A lone arginine stands among the aspartates and glutamates of this site on a DUF211 domain-containing protein from Thermoproteaceae. The binder is an 82-residue minibinder that meets the site with two helices.

Target sequence: MVGLRRVVLDVDVPSSISTVELADKLGRVSGVKAVNITVTDTDVEVLGLVIVIEGDNIDYNGVKGVIEDLGGAIRSVDQVIVGEYILEINPQLLKEK

Starting binder: SREELARILAKIRRLGGYIFRQMEQFREAKRKAREKAEEGGLSEEEVEAIREYYRKFDEQMERVKAQYIELIEEYNELLAAQ

Predicted complex (target, then binder):
Amino acid sequence: MVGLRRVVLDVDVPSSISTVELADKLGRVSGVKAVNITVTDTDVEVLGLVIVIEGDNIDYNGVKGVIEDLGGAIRSVDQVIVGEYILEINPQLLKEK
Amino acid sequence: SREELARILAKIRRLGGYIFRQMEQFREAKRKAREKAEEGGLSEEEVEAIREYYRKFDEQMERVKAQYIELIEEYNELLAAQ
Repeated sequence: MVGLRRVVLDVDVPSSISTVELADKLGRVSGVKAVNITVTDTDVEVLGLVIVIEGDNIDYNGVKGVIEDLGGAIRSVDQVIVGEYILEINPQLLKEK
Repeated sequence: SREELARILAKIRRLGGYIFRQMEQFREAKRKAREKAEEGGLSEEEVEAIREYYRKFDEQMERVKAQYIELIEEYNELLAAQ
């Protein structure tokens, strides 16, 4: 299988969790080199997050496990990049139809 | 207002989805724990980890379900006021 280099997740987590702790734990997953967590929705008991993970041969099941162990639920996988390098596309082109 | 109704409904849908996904995850965790217990037993450390998971799950679900009910009540009150 070609290596996973980036995954973008839409995730709900308990509002009580530390996003710093989540980022740290995700950063320790095999293949992960960088983690970006952006809070996109706030509510009393649940936070909505967009999580961007970049690396080399990322262990996706490990990523999922960390999220779920902290009470999180993955709503969708919004981007997947595999291969020898990250193939970028202009985000503005994705917003237009 | 219609904007407030739409906002509350979106929160209800999101929270309902979270509850559903957490319940599915909980059922799977219970099935796996039962299978492991039947195959070779659980260590004391594994039993304690499972108990803590169940306790945290129950606490979180109680809070989330309470919020879900409150949002539904708020929606119904706003709808009746139109």

All structures and binding changes here are computed from modelled interfaces, not measured.

That target arginine, Arg75, lies on a strand, as do Asp12, Pro14, Asp41, Val46 and Ala73. A target loop carries Asp43 and Glu45, and a helix carries Glu68. The binder faces them with Lys11, Arg14, Leu15, Tyr18, Arg21 and Gln25 on helix 1, and Gln60, Arg63 and Gln67 on helix 2. Each mutant is built on, and compared with, the best design so far, called the incumbent.

## Mutant 1

L15W ranks far lower than the starting design. The binder's Leu15 rests against target Val46, whereas with tryptophan no reliable binding arrangement emerges. The broad, two-ring indole may be hard to fit here.

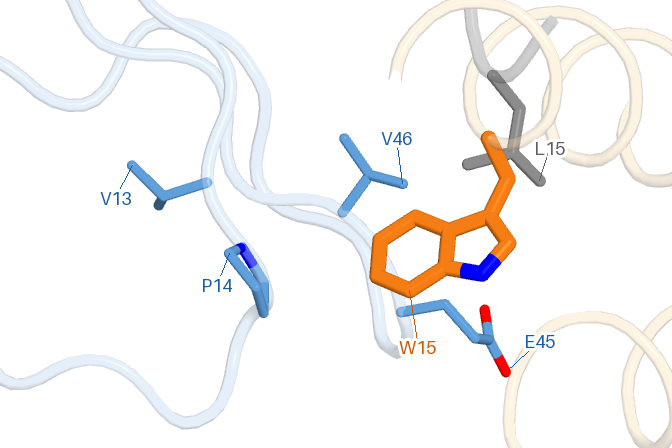
Binder mutation L15W near target Pro14, Glu45 and Val46, with the old side chain gray, the new one orange and target residues blue. Throughout, dashed lines are the polar contacts of just the one model drawn; the description keeps to bonds found in a majority of the models.

## Mutant 2

Q60E+R63Q+Q67M is expected to hurt badly. On binder helix 2, Gln60 touches target Pro14, Arg63 lies against target Glu45, and Gln67 hydrogen-bonds to target Asp43 and the Glu45 backbone. The mutant cannot be placed with confidence. It adds a negative charge, removes a positive one and gives up a polar amide, all plausible costs at an acidic site.

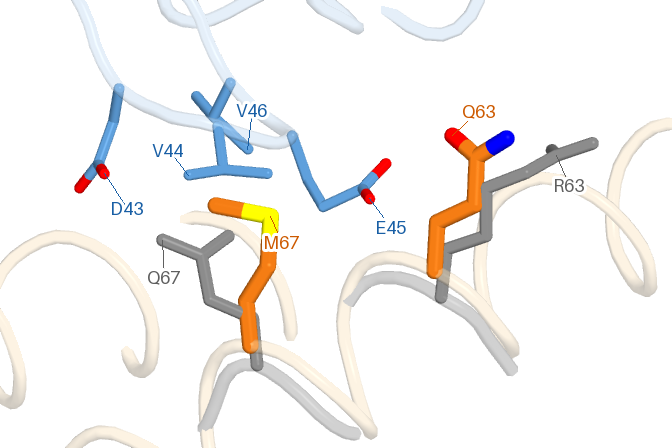
Q67M and R63Q, laid onto the incumbent's pose, near target Asp43, Glu45 and Val46.

## Mutant 3

With K11N+Q22H+Q25R, predicted affinity falls sharply. In the incumbent's helix 1, Lys11 contacts target Asp43, Gln22 skims target Gly71 to Ala73, and Gln25 meets target Glu68. Arginine near a glutamate looks attractive, yet the modelled complex becomes uncertain, and the three mutations cannot be judged separately.

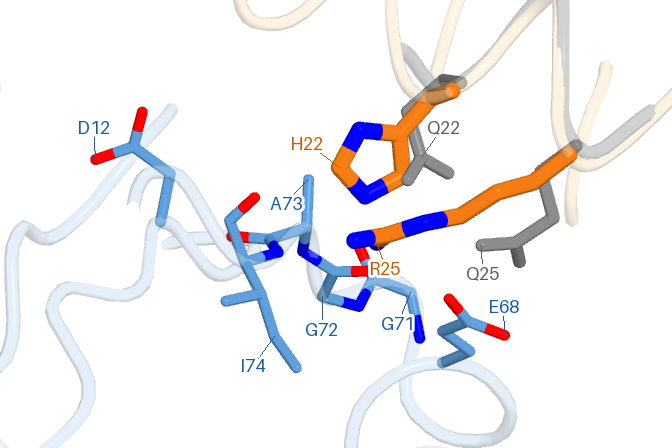
Q25R and Q22H, laid onto the incumbent's pose, near target Glu68, Gly71, Gly72 and Ala73.

## Mutant 4

L15W+Q25N+R63N underperforms severely in silico. The original side chains touch target Val46, Glu68 and Glu45, respectively, and their replacements yield no dependable pose. Since L15W does this alone, we learn little about either asparagine.

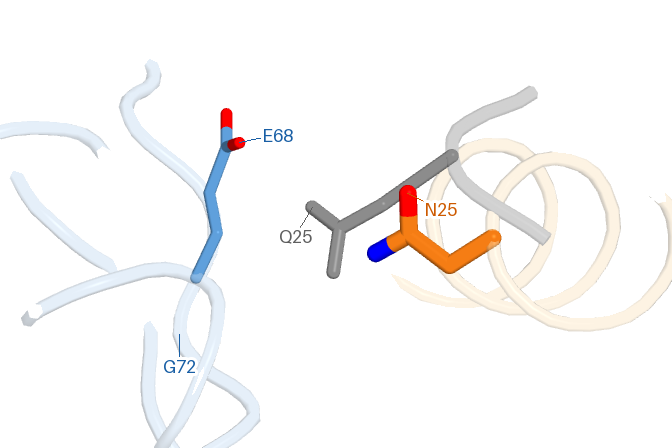
Q25N beside target Glu68 and Gly72.

## Mutant 5

The predicted effect of R63I is strongly negative. Binder Arg63 lies against target Glu45, and with isoleucine the binder has no convincing placement. Although the original contact is not a salt bridge, a long, positive side chain probably suits this acidic loop better than a short, branched hydrocarbon.

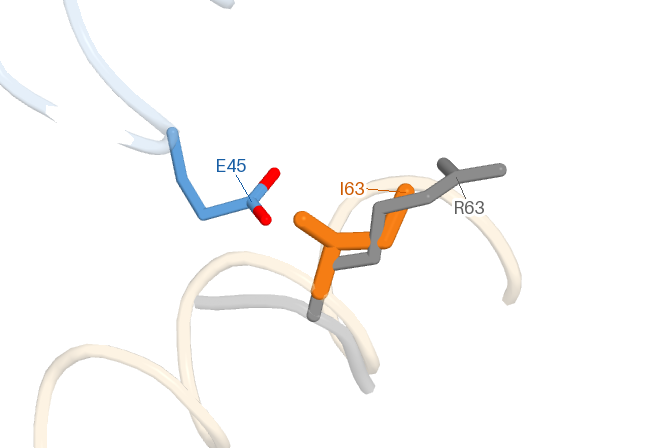
R63I, laid onto the incumbent's pose, beside target Glu45.

## Mutant 6

Y18H+Q60D+V64S ranks much lower. Binder Tyr18 covers target Asp12, Val46 and Ala73 and hydrogen-bonds to the target's Gly71 backbone. On helix 2, Gln60 meets target Pro14, and Val64 grazes target Glu45 and Val46. How the mutant would sit is unclear. The smaller ring, added acid and lost hydrophobic surface could each contribute.

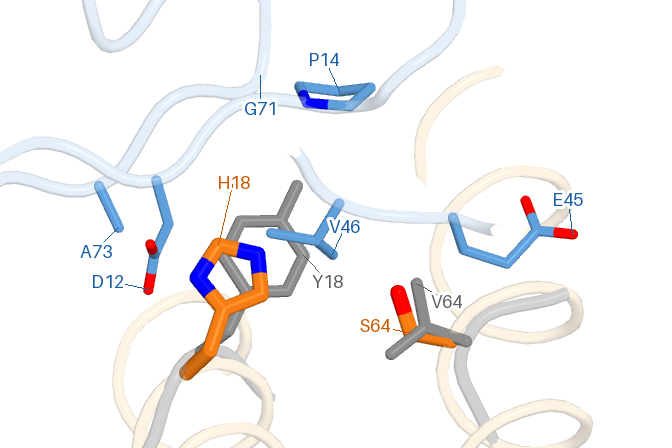
Y18H and V64S, laid onto the incumbent's pose, near target Asp12, Glu45, Val46, Gly71 and Ala73.

## Mutant 7

L15Y ranks far higher and becomes the incumbent. Where leucine meets only target Val46, binder Tyr15 lies along Asp43, Glu45 and Val46, hydrogen-bonding to Asp43 and to the backbone of Glu45 and Val46. Tyrosine apparently offers what neither leucine nor tryptophan can: a slim ring for packing, tipped with a hydroxyl that reaches the polar loop.

Other contacts shift too. Binder Lys11 gains a salt bridge to target Asp43, and binder Gln25 a hydrogen bond to the target's Gly72 backbone. Binder Arg14 picks up target Val46 but loses its salt bridge to Asp10, while binder Gln67 gives up its hydrogen bonds to the loop.

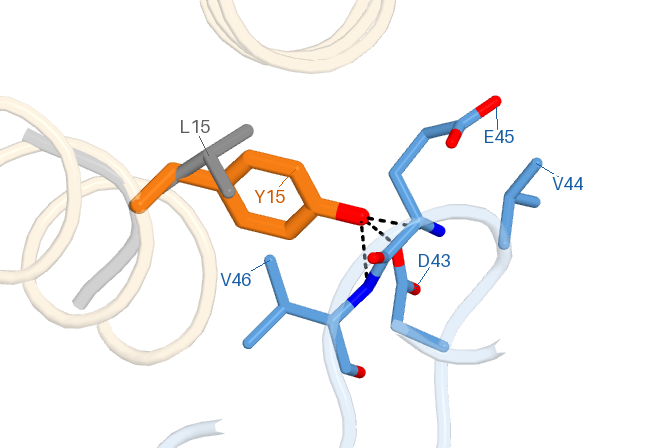
L15Y beside target Asp43, Val44, Glu45 and Val46.

## Mutant 8

E39T leaves the ranking essentially unchanged and is not kept. Neither glutamate nor threonine at this helix 1 position makes lasting contact with the target. Binder Arg14 slips off target Val46, at no evident cost.

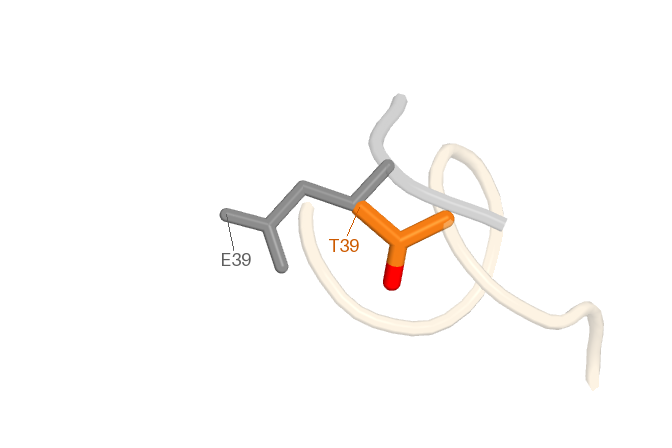
E39T, with no target residue close enough to draw.

## Mutant 9

Predicted affinity falls with L9R. This helix 1 position has no stable target contact before or after, although binder Gln25 loses its hydrogen bond to the target's Gly72 backbone. The contacts offer no clear explanation, but extra positive charge is evidently no automatic benefit against an acidic target.

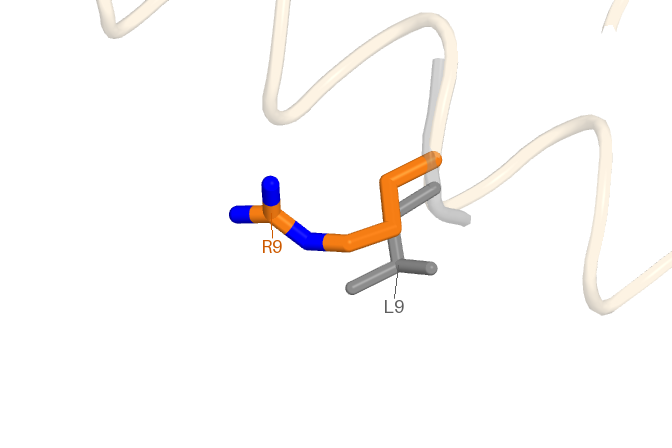
L9R, with no target residue within drawing range.

## Mutant 10

V64L performs about as well as the incumbent in silico, so valine stays. Binder Val64 sits against target Val46, while leucine only brushes Glu45 and Val46. Binder Gln60 and Gln67 also lose touch with target Pro14 and Glu45, respectively. The larger side chain buys no extra packing, but helix 2 seems to tolerate some loosening.

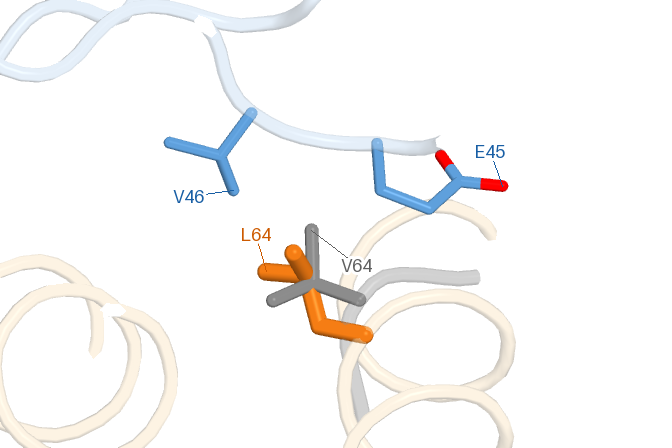
V64L beside target Glu45 and Val46.

## Mutant 11

Q60E is expected to hurt greatly. Binder Gln60 rests on target Pro14, and with glutamate no trustworthy complex is predicted. The two side chains are nearly the same shape, so charge is the likely cause: a carboxylate is costly to bury against proline, particularly on an acidic surface. This mutation could by itself account for mutant 2, and the aspartate in mutant 6 may share the problem.

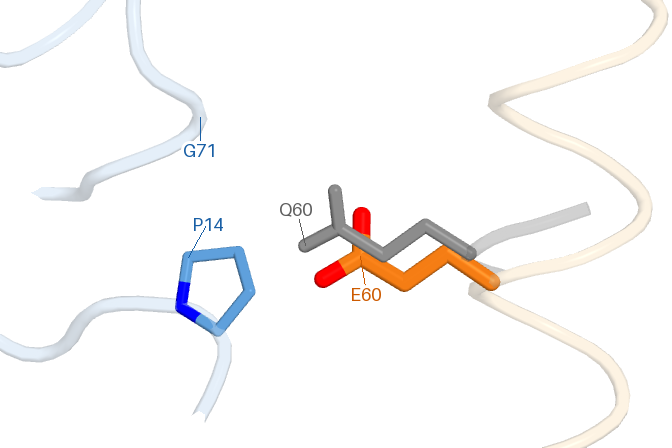
Q60E near target Pro14 and Gly71.

## Mutant 12

Y15L+Q60I+K65S underperforms in silico. Back as leucine, binder residue 15 loses its hydrogen bonds to the target and only grazes Val46, from which binder Arg14 and Val64 also withdraw. Binder Ile60 keeps the contact with target Pro14, and position 65 stays clear of the target. Given mutant 7, losing the tyrosine is the likeliest cause.

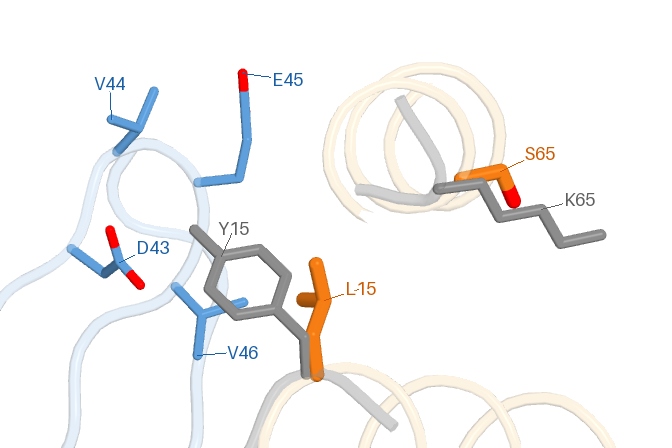
Y15L and K65S, with target Asp43, Glu45 and Val46.

## Mutant 13

R14Q sends predicted affinity steeply down. Binder Arg14 forms salt bridges with target Asp12 and Asp41 and also touches target Val46 and Arg75. With glutamine, the pose is no longer credible. A neutral amide removes the like-charge pairing with Arg75, but the salt bridges appear to be worth much more.

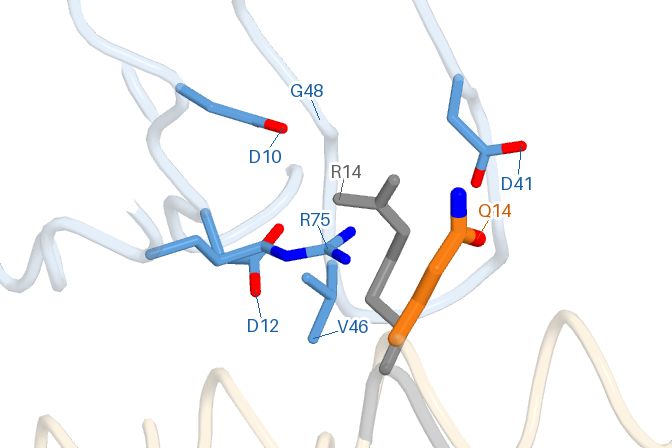
R14Q, laid onto the incumbent's pose, near target Asp10, Asp12, Asp41, Val46 and Arg75.

## Mutant 14

The predicted effect of Q25N+F57H+Q60T is strongly positive, and all three mutations pass into the new incumbent. Binder Asn25 still touches target Glu68 but lacks glutamine's hydrogen bond to the Gly72 backbone. On helix 2, Thr60 keeps the contact with target Pro14, while His57, like the phenylalanine before it, has no steady target partner. Binder Tyr18 trades target Val46 for Pro14.

Shorter neutral side chains may let the helices seat better, but the contacts do not explain so large a gain, and no single mutation can be credited.

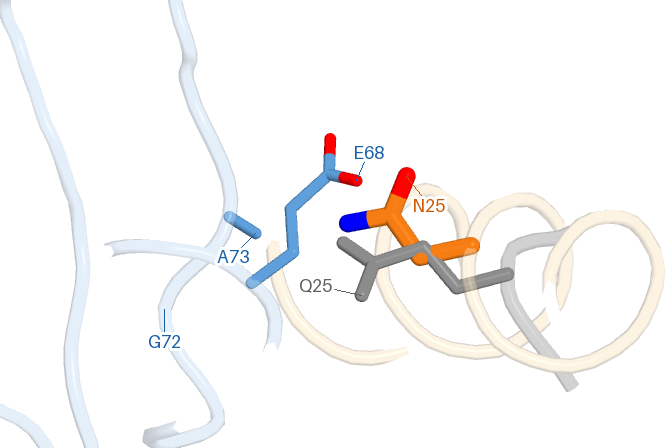
Q25N near target Glu68, Gly72 and Ala73.

## Mutant 15

R21H+Q22F+N25V ranks well below the incumbent. Binder His21 keeps arginine's contact with target Ala73 but no longer reaches Arg75, removing a like-charge pairing. Binder Phe22 settles against target Gly71, which glutamine only skims, and binder Val25 retains the contact with target Glu68. Binder Tyr53 and His57 even gain hydrogen bonds to the target backbone at Glu68 and Asp69, respectively.

These contacts do not account for the large drop, a reminder that new hydrogen bonds need not mean a better design.

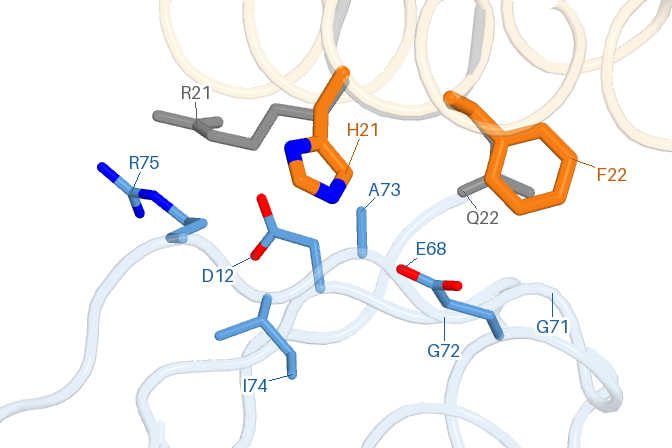
R21H and Q22F near target Gly71, Ala73 and Arg75.

## Mutant 16

With Q67D, the predicted effect is heavily negative. Binder residue 67 touches target Glu45 either way, but aspartate brings a negative charge close to target Asp43. Because the contact survives and nothing else is mutated, repulsion from the acidic loop is a natural reading.

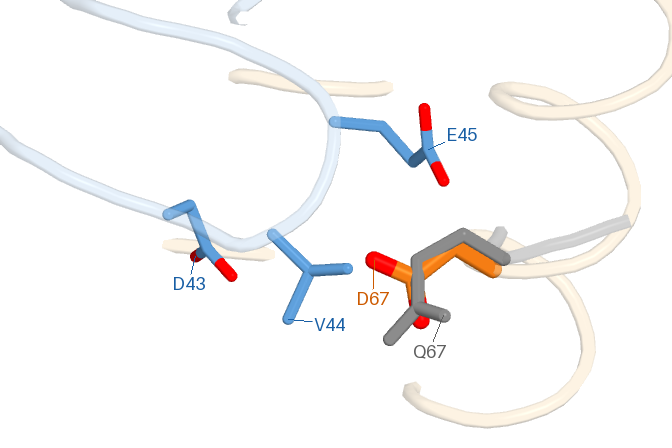
Q67D beside target Asp43, Val44 and Glu45.

## Mutant 17

R14Q+N25F+T60K underperforms by a wide margin in silico. It replaces the binder's salt-bridge partner for target Asp12 and Asp41, along with its contacts to target Glu68 and Pro14, and no well-defined pose remains. R14Q alone is enough for that in mutant 13, so the phenylalanine and lysine cannot be assessed.

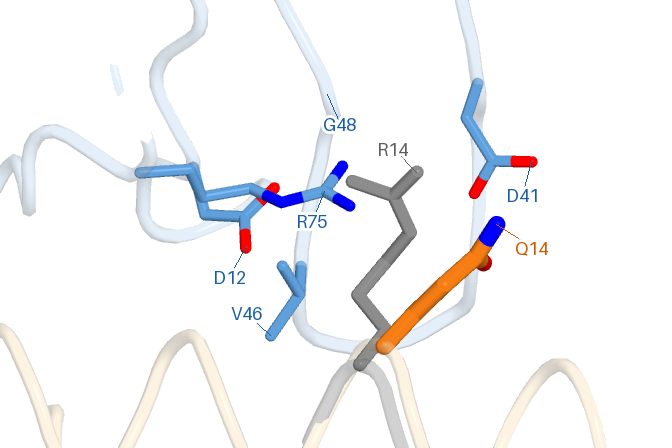
R14Q, laid onto the incumbent's pose, near target Asp12, Asp41, Val46 and Arg75.

## Mutant 18

R14G+Y15M+N25Q is expected to hurt considerably. Glycine cannot bridge target Asp12 and Asp41, and methionine has no hydroxyl for target Asp43 or the Glu45 backbone. The binder's placement becomes unreliable. Glutamine at position 25, by target Glu68, is present in earlier incumbents, so suspicion falls mainly on the other two mutations.

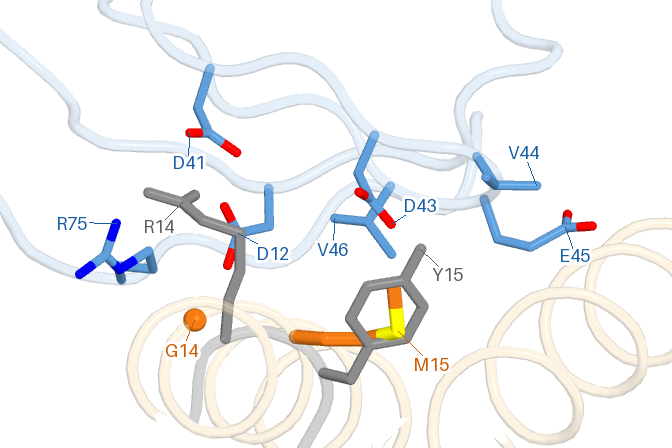
R14G and Y15M, laid onto the incumbent's pose, near target Asp12, Asp41, Asp43, Glu45 and Val46.

## Mutant 19

For Y18H+Y53T+Q67L, predicted affinity falls a long way. Binder Tyr18 spans target Asp12, Pro14 and Ala73 and hydrogen-bonds to the Gly71 backbone. On helix 2, Tyr53 lightly touches target Glu68 and Asp69, and Gln67 meets target Glu45. The mutant finds no settled pose. Histidine may be too short to replace Tyr18, which would also fit mutant 6, but it is never tested alone.

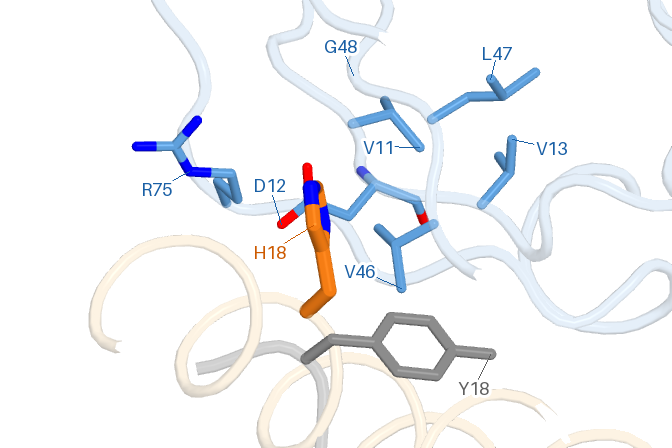
Y18H, laid onto the incumbent's pose, near target Asp12, Val13, Val46 and Arg75.

## The final design

The best design overall is mutant 14, which carries L15Y+Q25N+F57H+Q60T. It ranks far higher than the starting binder, and its interface is predicted with confidence.

Final binder: SREELARILAKIRRYGGYIFRQMENFREAKRKAREKAEEGGLSEEEVEAIREYYRKHDETMERVKAQYIELIEEYNELLAAQ

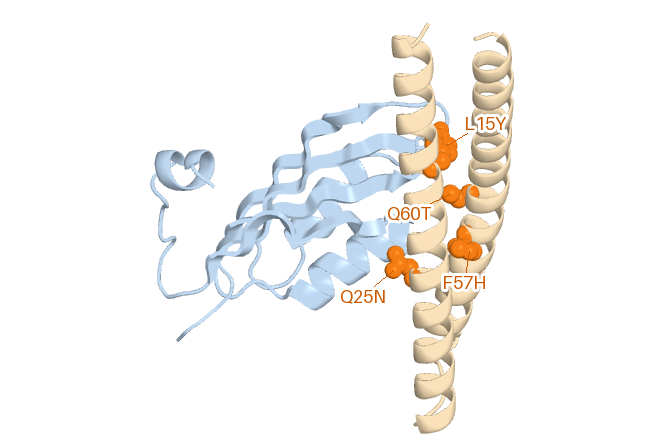
The final complex, with the target pale blue, the binder pale orange and side chains that differ from the start as orange spheres.

## What this target wants

The predictions favor an interface anchored on binder helix 1. Position 14 needs a positive side chain, here arginine, to bridge target Asp12 and Asp41, even with target Arg75 nearby. Position 15 does best with tyrosine, which packs against target Val46 while hydrogen-bonding to Asp43 and the Glu45 backbone. Binder Lys11, Tyr18, Arg21 and Asn25 extend the interface from target Asp43 across Pro14 and Ala73 to Glu68, though none is tested in isolation.

On helix 2, the predictions favor an uncharged residue at position 60 against target Pro14, threonine in the best design. Beside target Glu45, they favor arginine at 63 and a neutral glutamine at 67. Valine and leucine serve about equally at 64.

They argue against acidic side chains at binder positions 60 and 67, tryptophan at 15, and removing the positive charge at 14 or 63. Charge appears most useful where it meets a specific partner on the target.